Designing an antibody Fv against an acidic PRC-barrel domain protein

This site posed the problem of covering greasy side chains set among acids. The target, a PRC-barrel domain-containing protein from Actinomycetota (possibly a single domain of it), has no lysine or arginine in the sequence used, and its strands mix valine and isoleucine with abundant aspartate and glutamate. A binder had to bury the nonpolar groups without stranding the neighboring carboxylates. All structures and binding effects described here were computed, and none was measured.

Target sequence: MAEDDTEVGESIEITELVDDDGNVIGTVVDDVMVVTSEDGSIVEETIDVFDADGNLVVEEDVVDVYDADGNLVAEAGEILIEE

Starting Fv: VH: EVQLQQSGPELVKPGASVKMSCKASGYTFTRHFMHWVKQKPGQGLEWIGYIEPINGETKYNEKFKGKATLTSDKSSSTAYMELSSLTSEDSAVYYCARGLRLSYWGQGTLVTVSA VL: DIVMTQSPATLSVTPGDRVSLSCRASQSIDSNLHWYRQKSHESPRLLIKYAKFRESGIPSRFSGSGSGSDFTLSINSVEPEDVGVYYCQNKNNGTITFGSGTKLEIK

In silico complex, binder last:
């Protein structure tokens, strides 16, 4: 019987992509939110890839569901590719 | 394409309750959180809370605990918000919005509380 | 807990002007800052995510900068269709906070 025992954590990691010559050619933003309750956890993650001008190139959404024992019980994802 | 279609405007009396809907299409409803946002006429945006449709878990802005109740129905891909004990301060447009970054918004539901 | 302060409250400009809108967080939020525009009688539209990255379909005249607690949205040549109210927004462990808004008007 859960009412408001949900814990939420979020982290954002920003990583520059460089070519072999050290030029920045893009950026990856990894945004993760974890919602945990007594029944398990949901991890929602969005990975965005931007070009050097800051335009979105690829976006991947992933949702992972874990049970109370920490076992992965479901996973779903979507990919958006920009031209 | 992702669409969030909200229920129509409501004219209600003080002290009553109202329940509005947000029907999602163009994506798998259970894979994304649904957020709700209030906007009083001529004023800014105020976050109410979210629901996780996959398991029904919710998080509320403390200001709206006891005022708003968020639910969802997986089989109809619909999120709901109920507002209780209505007063004139509850007169506003209410939006549903999807995802970590609120990339998709419904068209809003106008609630007018009038004696 | 986190307060987002936007300035100015209203900005009146001429088409073609370069403008800057300020958003300040009451504490460091790293780059978890997003910008929206709301036109009259419309839903908000996401413009800039993570402080500086444009959402799909947003014109290049919009750009964002800043990190930590001080953020700026820039429009390098304002067009008439840019009229509206601009909001900054932070998400902190699932909790969402919007700034008070900056109304952009054409003189």
């Amino acid at each position: 019987m859960a009412e408001d025992d949900t814990e939420v954590g979020e982290s954002i990691e920003i990583t520059e992509l460089v070519d072999d010559d050290g030029n920045v050619i893009g950026t990856v933003v990894d945004d993760v939110m974890v919602v945990t309750s007594e029944d398990g956890s949901i991890v929602e993650e969005t990975i965005d890839v931007f070009d050097a001008d800051g335009n979105l190139v690829v976006e991947e959404d992933v949702v992972d569901v874990y049970d109370a024992d920490g076992n992965l019980v479901a996973e779903a994802g979507e990919i958006l590719i920009e031209e | 394409e992702v669409q969030l279609q909200q229920s129509g405007p409501e004219l209600v009396k003080p002290g009553a309750s109202v329940k509005m809907s947000c029907k999602a299409s163009g994506y798998t409803f259970t894979r994304h959180f649904m957020h709700w946002v209030k906007q009083k006429p001529g004023q800014g945006l105020e976050w109410i809370g979210y629901i996780e449709p996959i398991n029904g878990e919710t998080k509320y802005n403390e200001k709206f605990k006891g005022k708003a109740t968020l639910t969802s129905d997986k089989s109809s891909s619909t999120a709901y918000m109920e507002l209780s004990s209505l007063t004139s301060e509850d007169s506003a447009v209410y939006y549903c919005a999807r995802g970590l970054r609120l990339s998709y918004w419904g068209q809003g539901t106008l609630v007018t509380v009038s004696a | 807990d986190i307060v987002m302060t936007q300035s100015p409250a209203t900005l009146s400009v001429t088409p073609g002007d370069r403008v800057s809108l300020s958003c300040r967080a009451s504490q460091s939020i790293d780059s978890n800052l997003h910008w929206y525009r709301q036109k009259s009688h419309e839903s908000p539209r996401l413009l800039i995510k993570y402080a500086k990255f444009r959402e799909s379909g947003i014109p290049s005249r919009f750009s964002g900068s800043g990190s930590g607690s001080d953020f700026t949205l820039s429009i390098n040549s304002v067009e008439p269709e840019d009229v509206g109210v601009y909001y900054c927004q932070n998400k902190n462990n699932g909790t969402i906070t919007f700034g008070s808004g900056t109304k952009l008007e054409i003189k």

Numbering is sequential along each chain. Binder residues are marked heavy or light, and unmarked residues belong to the target. A script chose the substitutions, and each mutant was built on and compared with the running best.

Mutant 1. Light F53T underperformed in silico. In CDR-L2, the phenylalanine had rested against T27, V29 and F50, a largely nonpolar patch. The mutant could not be placed reliably, so its contacts were unknown, but threonine was probably too small and polar to cover that surface. The starting design remained the running best.

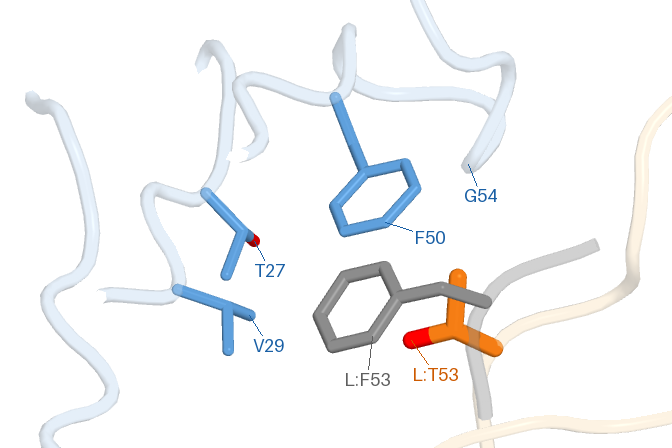
Light F53T is shown near T27, V29 and F50, with the old side chain gray, the new one orange and target residues blue. These views use one predicted model apiece and draw its polar contacts as dashes; the text goes by what most predictions agree on, which may be fewer bonds.

Mutant 2. With heavy F33Y, computed binding went down. This CDR-H1 ring had lain against M33, V35 and I42, and the tyrosine version gave no trustworthy model of the complex. Tyrosine adds only a hydroxyl, which may have found neither room nor a hydrogen-bond partner among those side chains. The substitution was dropped.

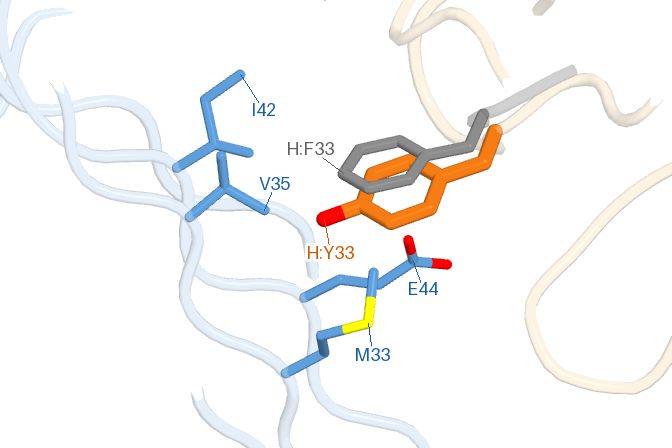
Heavy F33Y is shown with M33, V35, I42 and E44.

Mutant 3. Heavy I54V + N55K was expected to enhance affinity. In CDR-H2, the shorter valine kept V65 but let go of I42, while the lysine settled against I42, which the asparagine had only grazed. The heavy F33 backbone gained a hydrogen bond to E44, although heavy E52 lost V35 and light R54 lost its bonds to the D53 and G54 backbone. Added positive charge plausibly suited the acidic target, but neither substitution was tested alone. Both entered the running best.

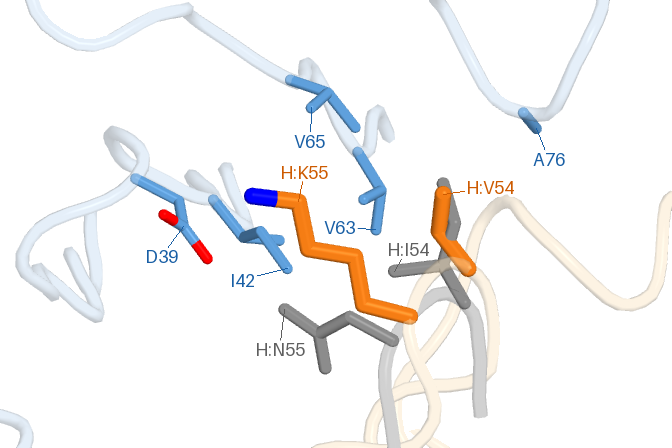
Heavy I54V + N55K is shown with D39, I42, V63, V65 and A76.

Mutant 4. Heavy H32Y was inferior by the score. The CDR-H1 histidine had leaned on D61, and tyrosine kept that contact and added a hydrogen bond to it. Light R54 also regained the D53 backbone. However, heavy F33 lost its backbone bond to E44, and heavy L100 drew away from E45 and T46. In this background, those losses may have outweighed the gains, and histidine stayed.

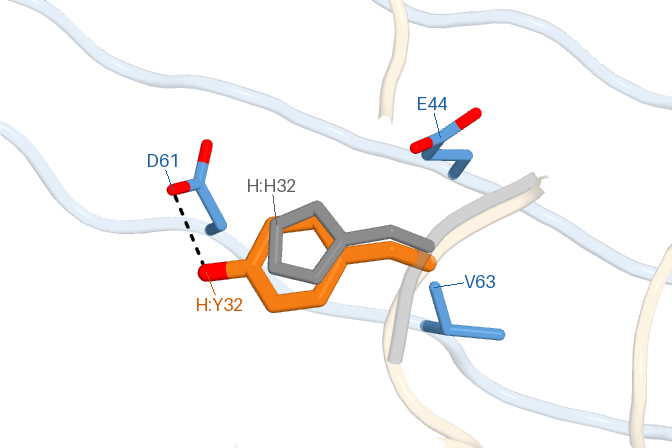
Heavy H32Y is shown with E44, D61 and V63.

Mutant 5. For heavy F33I + E52N with light N32D + K91I, computed binding went down sharply. Heavy F33 had by now covered M33, V35, I42, E44 and V63, with heavy E52 on I42, light N32 on I12, and light K91 of CDR-L3 in a salt bridge with E10. No dependable binding geometry emerged. Losing the ring and the salt bridge were plausible causes, though their shares could not be separated. Nothing was kept.

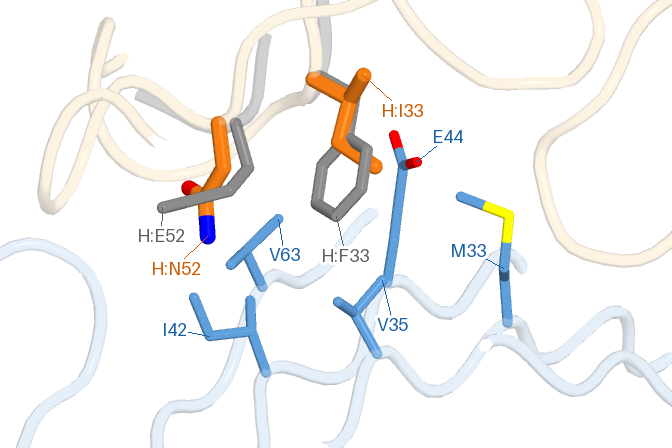
Heavy F33I + E52N, laid onto the earlier design's pose, is shown with M33, V35, I42, E44 and V63.

Mutant 6. Heavy F33Y, now on the background of mutant 3, underperformed by a wide margin in silico. Again the model could not settle on a placement. With the same lone substitution faring poorly in both backgrounds, the pocket around M33, V35 and I42 seemed to prefer an entirely nonpolar ring. Phenylalanine stayed.

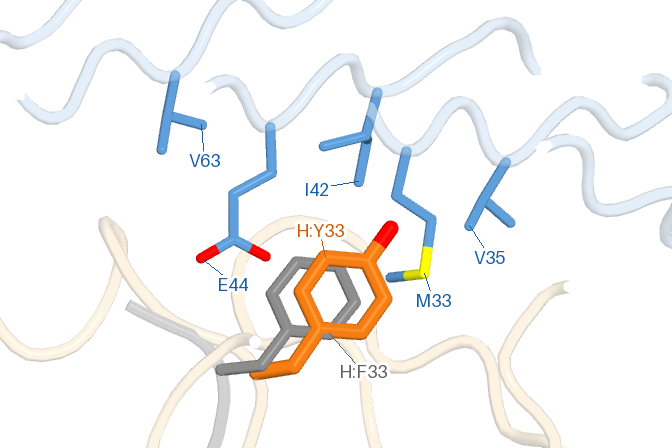
Heavy F33Y is shown with M33, V35, I42, E44 and V63.

Mutant 7. Heavy Y50R + R98I + G99E with light S31G was expected to reduce affinity greatly. Heavy R98, in CDR-H3, had formed a salt bridge with D61. The other contacts had been faint: heavy Y50 near V8, M33 and V35, heavy G99 near E44, and light S31 near I14. The mutant's placement was uncertain, but removing a salt bridge while putting a carboxylate beside E44 offered a likely explanation. The set was discarded.

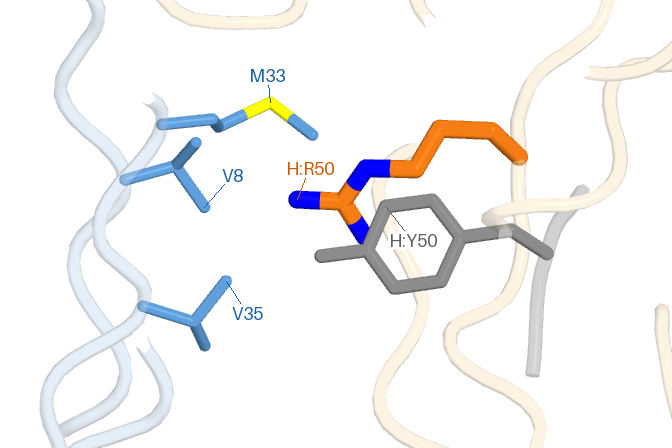
Heavy Y50R is shown with V8, M33 and V35.

Mutant 8. Light Y50N + G94W was far inferior by the score. The CDR-L2 tyrosine had covered I12 and V29 while hydrogen bonding to D31, a double role that asparagine is too small to fill. Light G94, in CDR-L3, had sat just within reach of V8, E10 and M33, where tryptophan might not fit. Without a credible model, either could have been responsible, and neither was kept.

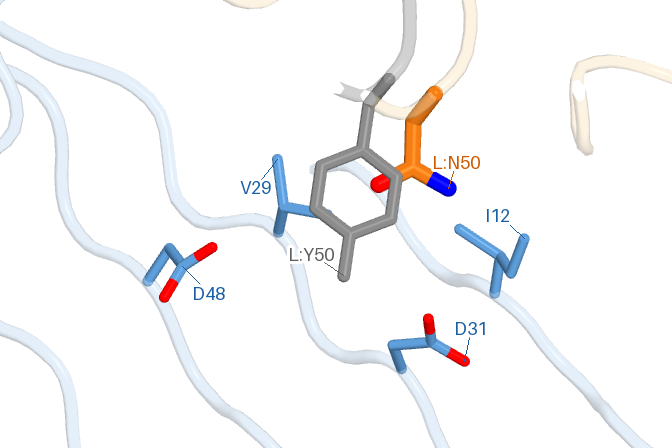
Light Y50N is shown with I12, V29, D31 and D48.

Mutant 9. Heavy L100N left computed binding about the same. The CDR-H3 leucine had touched D31, M33, E44, E45 and T46. Asparagine kept the E44 contact and hydrogen bonded to D31 and T46. Elsewhere, heavy F33 lost its backbone bond to E44 and light R54 regained the D53 backbone. On this mostly polar patch, hydrogen bonds apparently made up for lost packing. The running best retained leucine.

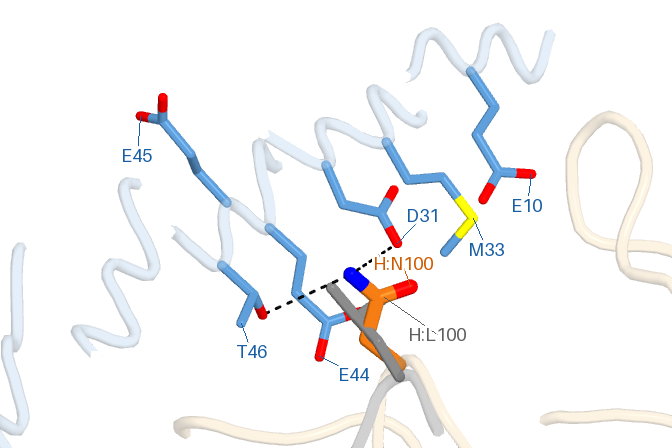
Heavy L100N is shown with D31, M33, E44, E45 and T46.

Mutant 10. Heavy R98I + L100I with light Y50G + F53N was expected to reduce affinity severely. The substitutions removed the arginine paired with D61, reshaped the side chain lying between D31 and E44, and stripped away both CDR-L2 rings that had covered I12, T27, V29 and F50. No reliable complex was obtained. The combined losses probably mattered, but none could be singled out, and the running best stood.

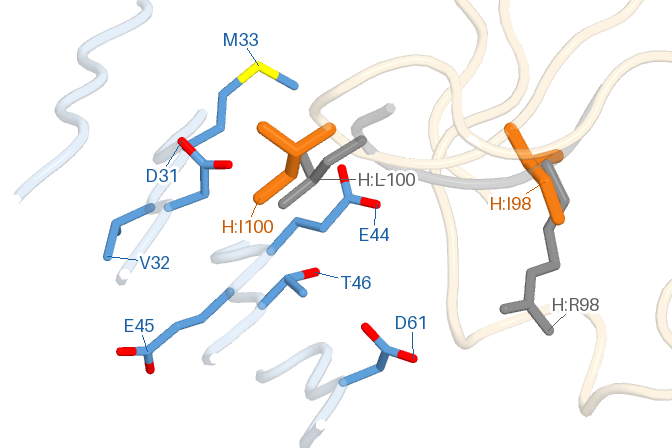
Heavy R98I + L100I is shown with D31, M33, E44, T46 and D61.

Mutant 11. Light R54Y outperformed the running best in silico. This CDR-L2 arginine had only brushed F50, D53 and N55, with no salt bridge. Tyrosine lay against G54 and N55 in a target loop, and the backbone-to-backbone hydrogen bond with G54 returned. Light F53 shifted from V29 to G54, and heavy K65 gained a salt bridge with E3. A flat ring apparently suited this loop better than a loosely held charge, and it was carried forward.

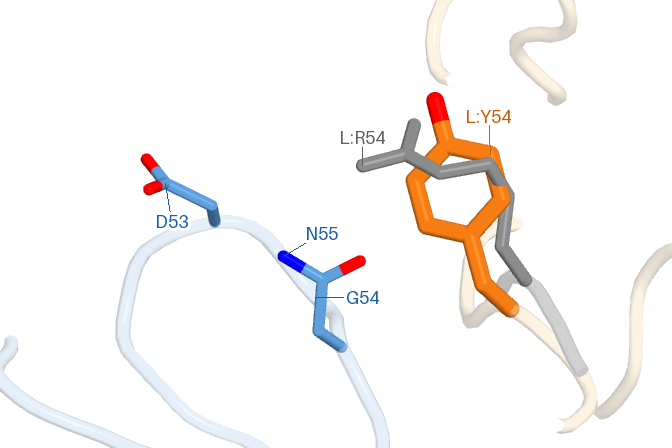
Light R54Y is shown with D53, G54 and N55.

Mutant 12. Computed binding went down with heavy H32K + light N32V. The lysine kept the histidine's contact with D61 and added a salt bridge, while the CDR-L1 valine touched I12 as asparagine had. Meanwhile, light Y50 lost I12 and heavy K65 lost E3. Those losses may explain the drop, and a new salt bridge was evidently no guarantee of improvement. Neither substitution was adopted.

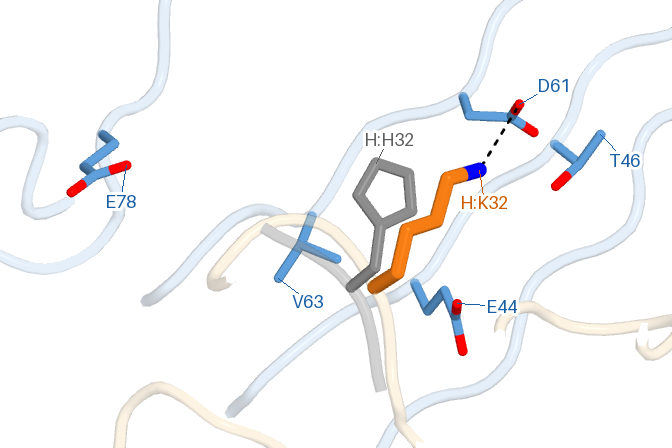
Heavy H32K is shown with E44, T46, D61, V63 and E78.

Mutant 13. Heavy V54R with light Y54W + S56D + K91R was inferior by the score. Heavy R54 reached E75 as well as V65, and light R91 paired with D31 as well as E10. However, light W54 kept only the packing on G54, losing N55 and the backbone bond, and light D56 merely grazed L56. Among other shifts, heavy L100 lost T46 and light N93 lost its bond to the E10 backbone. The weaker hold on the target loop may have contributed. The running best was unchanged.

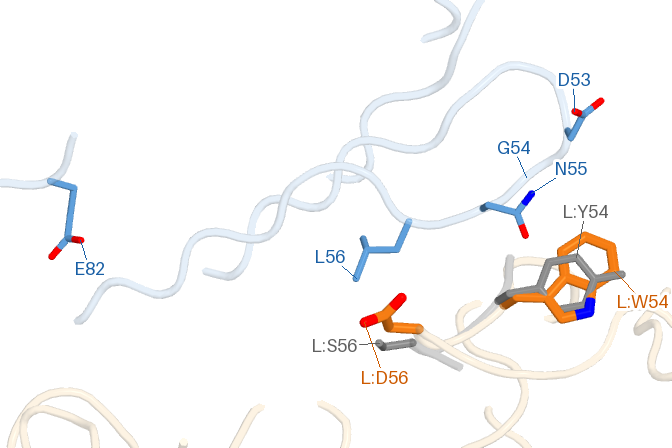
Light Y54W + S56D is shown with D53, G54, N55, L56 and E82.

Mutant 14. Light Y54L + S56K underperformed in silico. Leucine retained none of the tyrosine's contacts with G54 and N55, and the lysine, like the serine before it, found no lasting partner. Light F53 moved from G54 back to V29, and the light N93 backbone lost its bond to E10, although heavy R31 gained G77. This again suggested that tyrosine suited the loop, and it stayed.

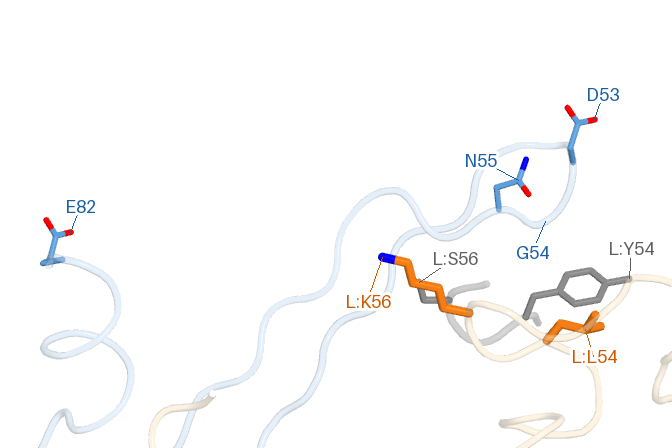
Light Y54L + S56K is shown with D53, G54, N55 and E82.

Mutant 15. Heavy Y27V + H32Y with light N32D + N93D was superior by the score. Heavy Y32 now reached further than in mutant 4, hydrogen bonding to the backbone of D61, G77 and E78 and packing against D61, V63, A76 and E78. Heavy K55 gained bonds to the D39 and Y66 backbone. Heavy position 27 had no stable contact before or after. Light D32 kept I12 but put a negative charge near E10, and light D93 kept V8 but lost its hydrogen bonds to E10. The heavy-chain gains may have outweighed these costs, though no substitution could be credited individually. The whole set entered the running best.

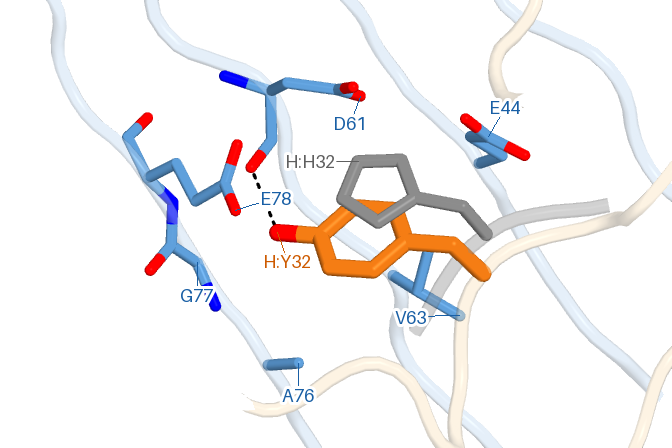
Heavy H32Y is shown with E44, D61, V63, A76, G77 and E78.

Mutant 16. With heavy R31M and light S31K + D93N, computed binding went up. The CDR-H1 arginine had touched A74, E75 and A76 and bonded to the E75 backbone. Methionine gave up that bond but extended the packing to V63. Light K31 rested on I14, which serine had only skimmed, and the restored light N93 regained its backbone bond to E10. Heavy Y50 gained M33, while heavy Y32 lost A76 and heavy K55 lost V65 and Y66. Better nonpolar coverage and removal of an acid near E10 were both plausible contributors. All of these substitutions were kept.

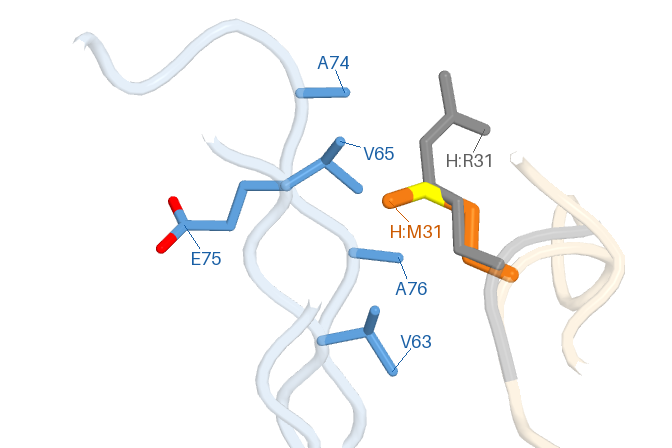
Heavy R31M is shown with V63, V65, A74, E75 and A76.

Mutant 16 was the overall best, far superior to the starting design by the score and with a confidently predicted interface. It carried heavy Y27V + R31M + H32Y + I54V + N55K and light S31K + N32D + R54Y.

Final Fv: VH: EVQLQQSGPELVKPGASVKMSCKASGVTFTMYFMHWVKQKPGQGLEWIGYIEPVKGETKYNEKFKGKATLTSDKSSSTAYMELSSLTSEDSAVYYCARGLRLSYWGQGTLVTVSA VL: DIVMTQSPATLSVTPGDRVSLSCRASQSIDKDLHWYRQKSHESPRLLIKYAKFYESGIPSRFSGSGSGSDFTLSINSVEPEDVGVYYCQNKNNGTITFGSGTKLEIK

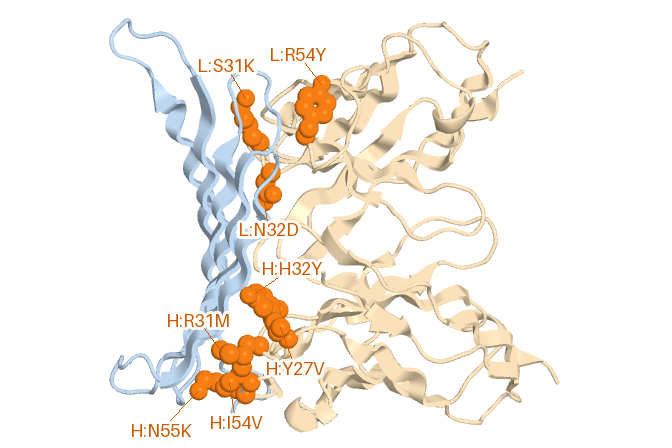
The final complex is shown with the target pale blue, the binder pale orange and side chains that differ from the start as orange spheres.

For this target, the predictions favored aromatic coverage of nonpolar patches, bordered by well-placed positive charges. The clearest preferences came from lone substitutions: phenylalanine at heavy 33 over M33, V35 and I42, phenylalanine at light 53 over T27 and F50, and tyrosine at light 54 along G54 and N55. Light Y50, covering I12 and V29 and bonding to D31, also appeared important, although it was only changed alongside other residues.

In the best model, heavy R98 paired with D61 and E78, heavy R101 with D31, light K49 with D48 and E59, and light K91 with E10. Heavy M31 and V54 supplied nonpolar contact with V63 and V65, while heavy K55 and light K31 laid long side chains on I42 and I14. Heavy 100 accepted leucine or asparagine, and tyrosine at heavy 32 was favored only in combination with other changes.

The predictions argued against a hydroxyl on the heavy 33 ring, small polar replacements for the CDR-L2 aromatics, and sets of substitutions that removed the partners of D61 or E10. They also gave no support to adding positive charge indiscriminately, since two of the favored steps replaced an arginine with a neutral side chain that packed against more of the target.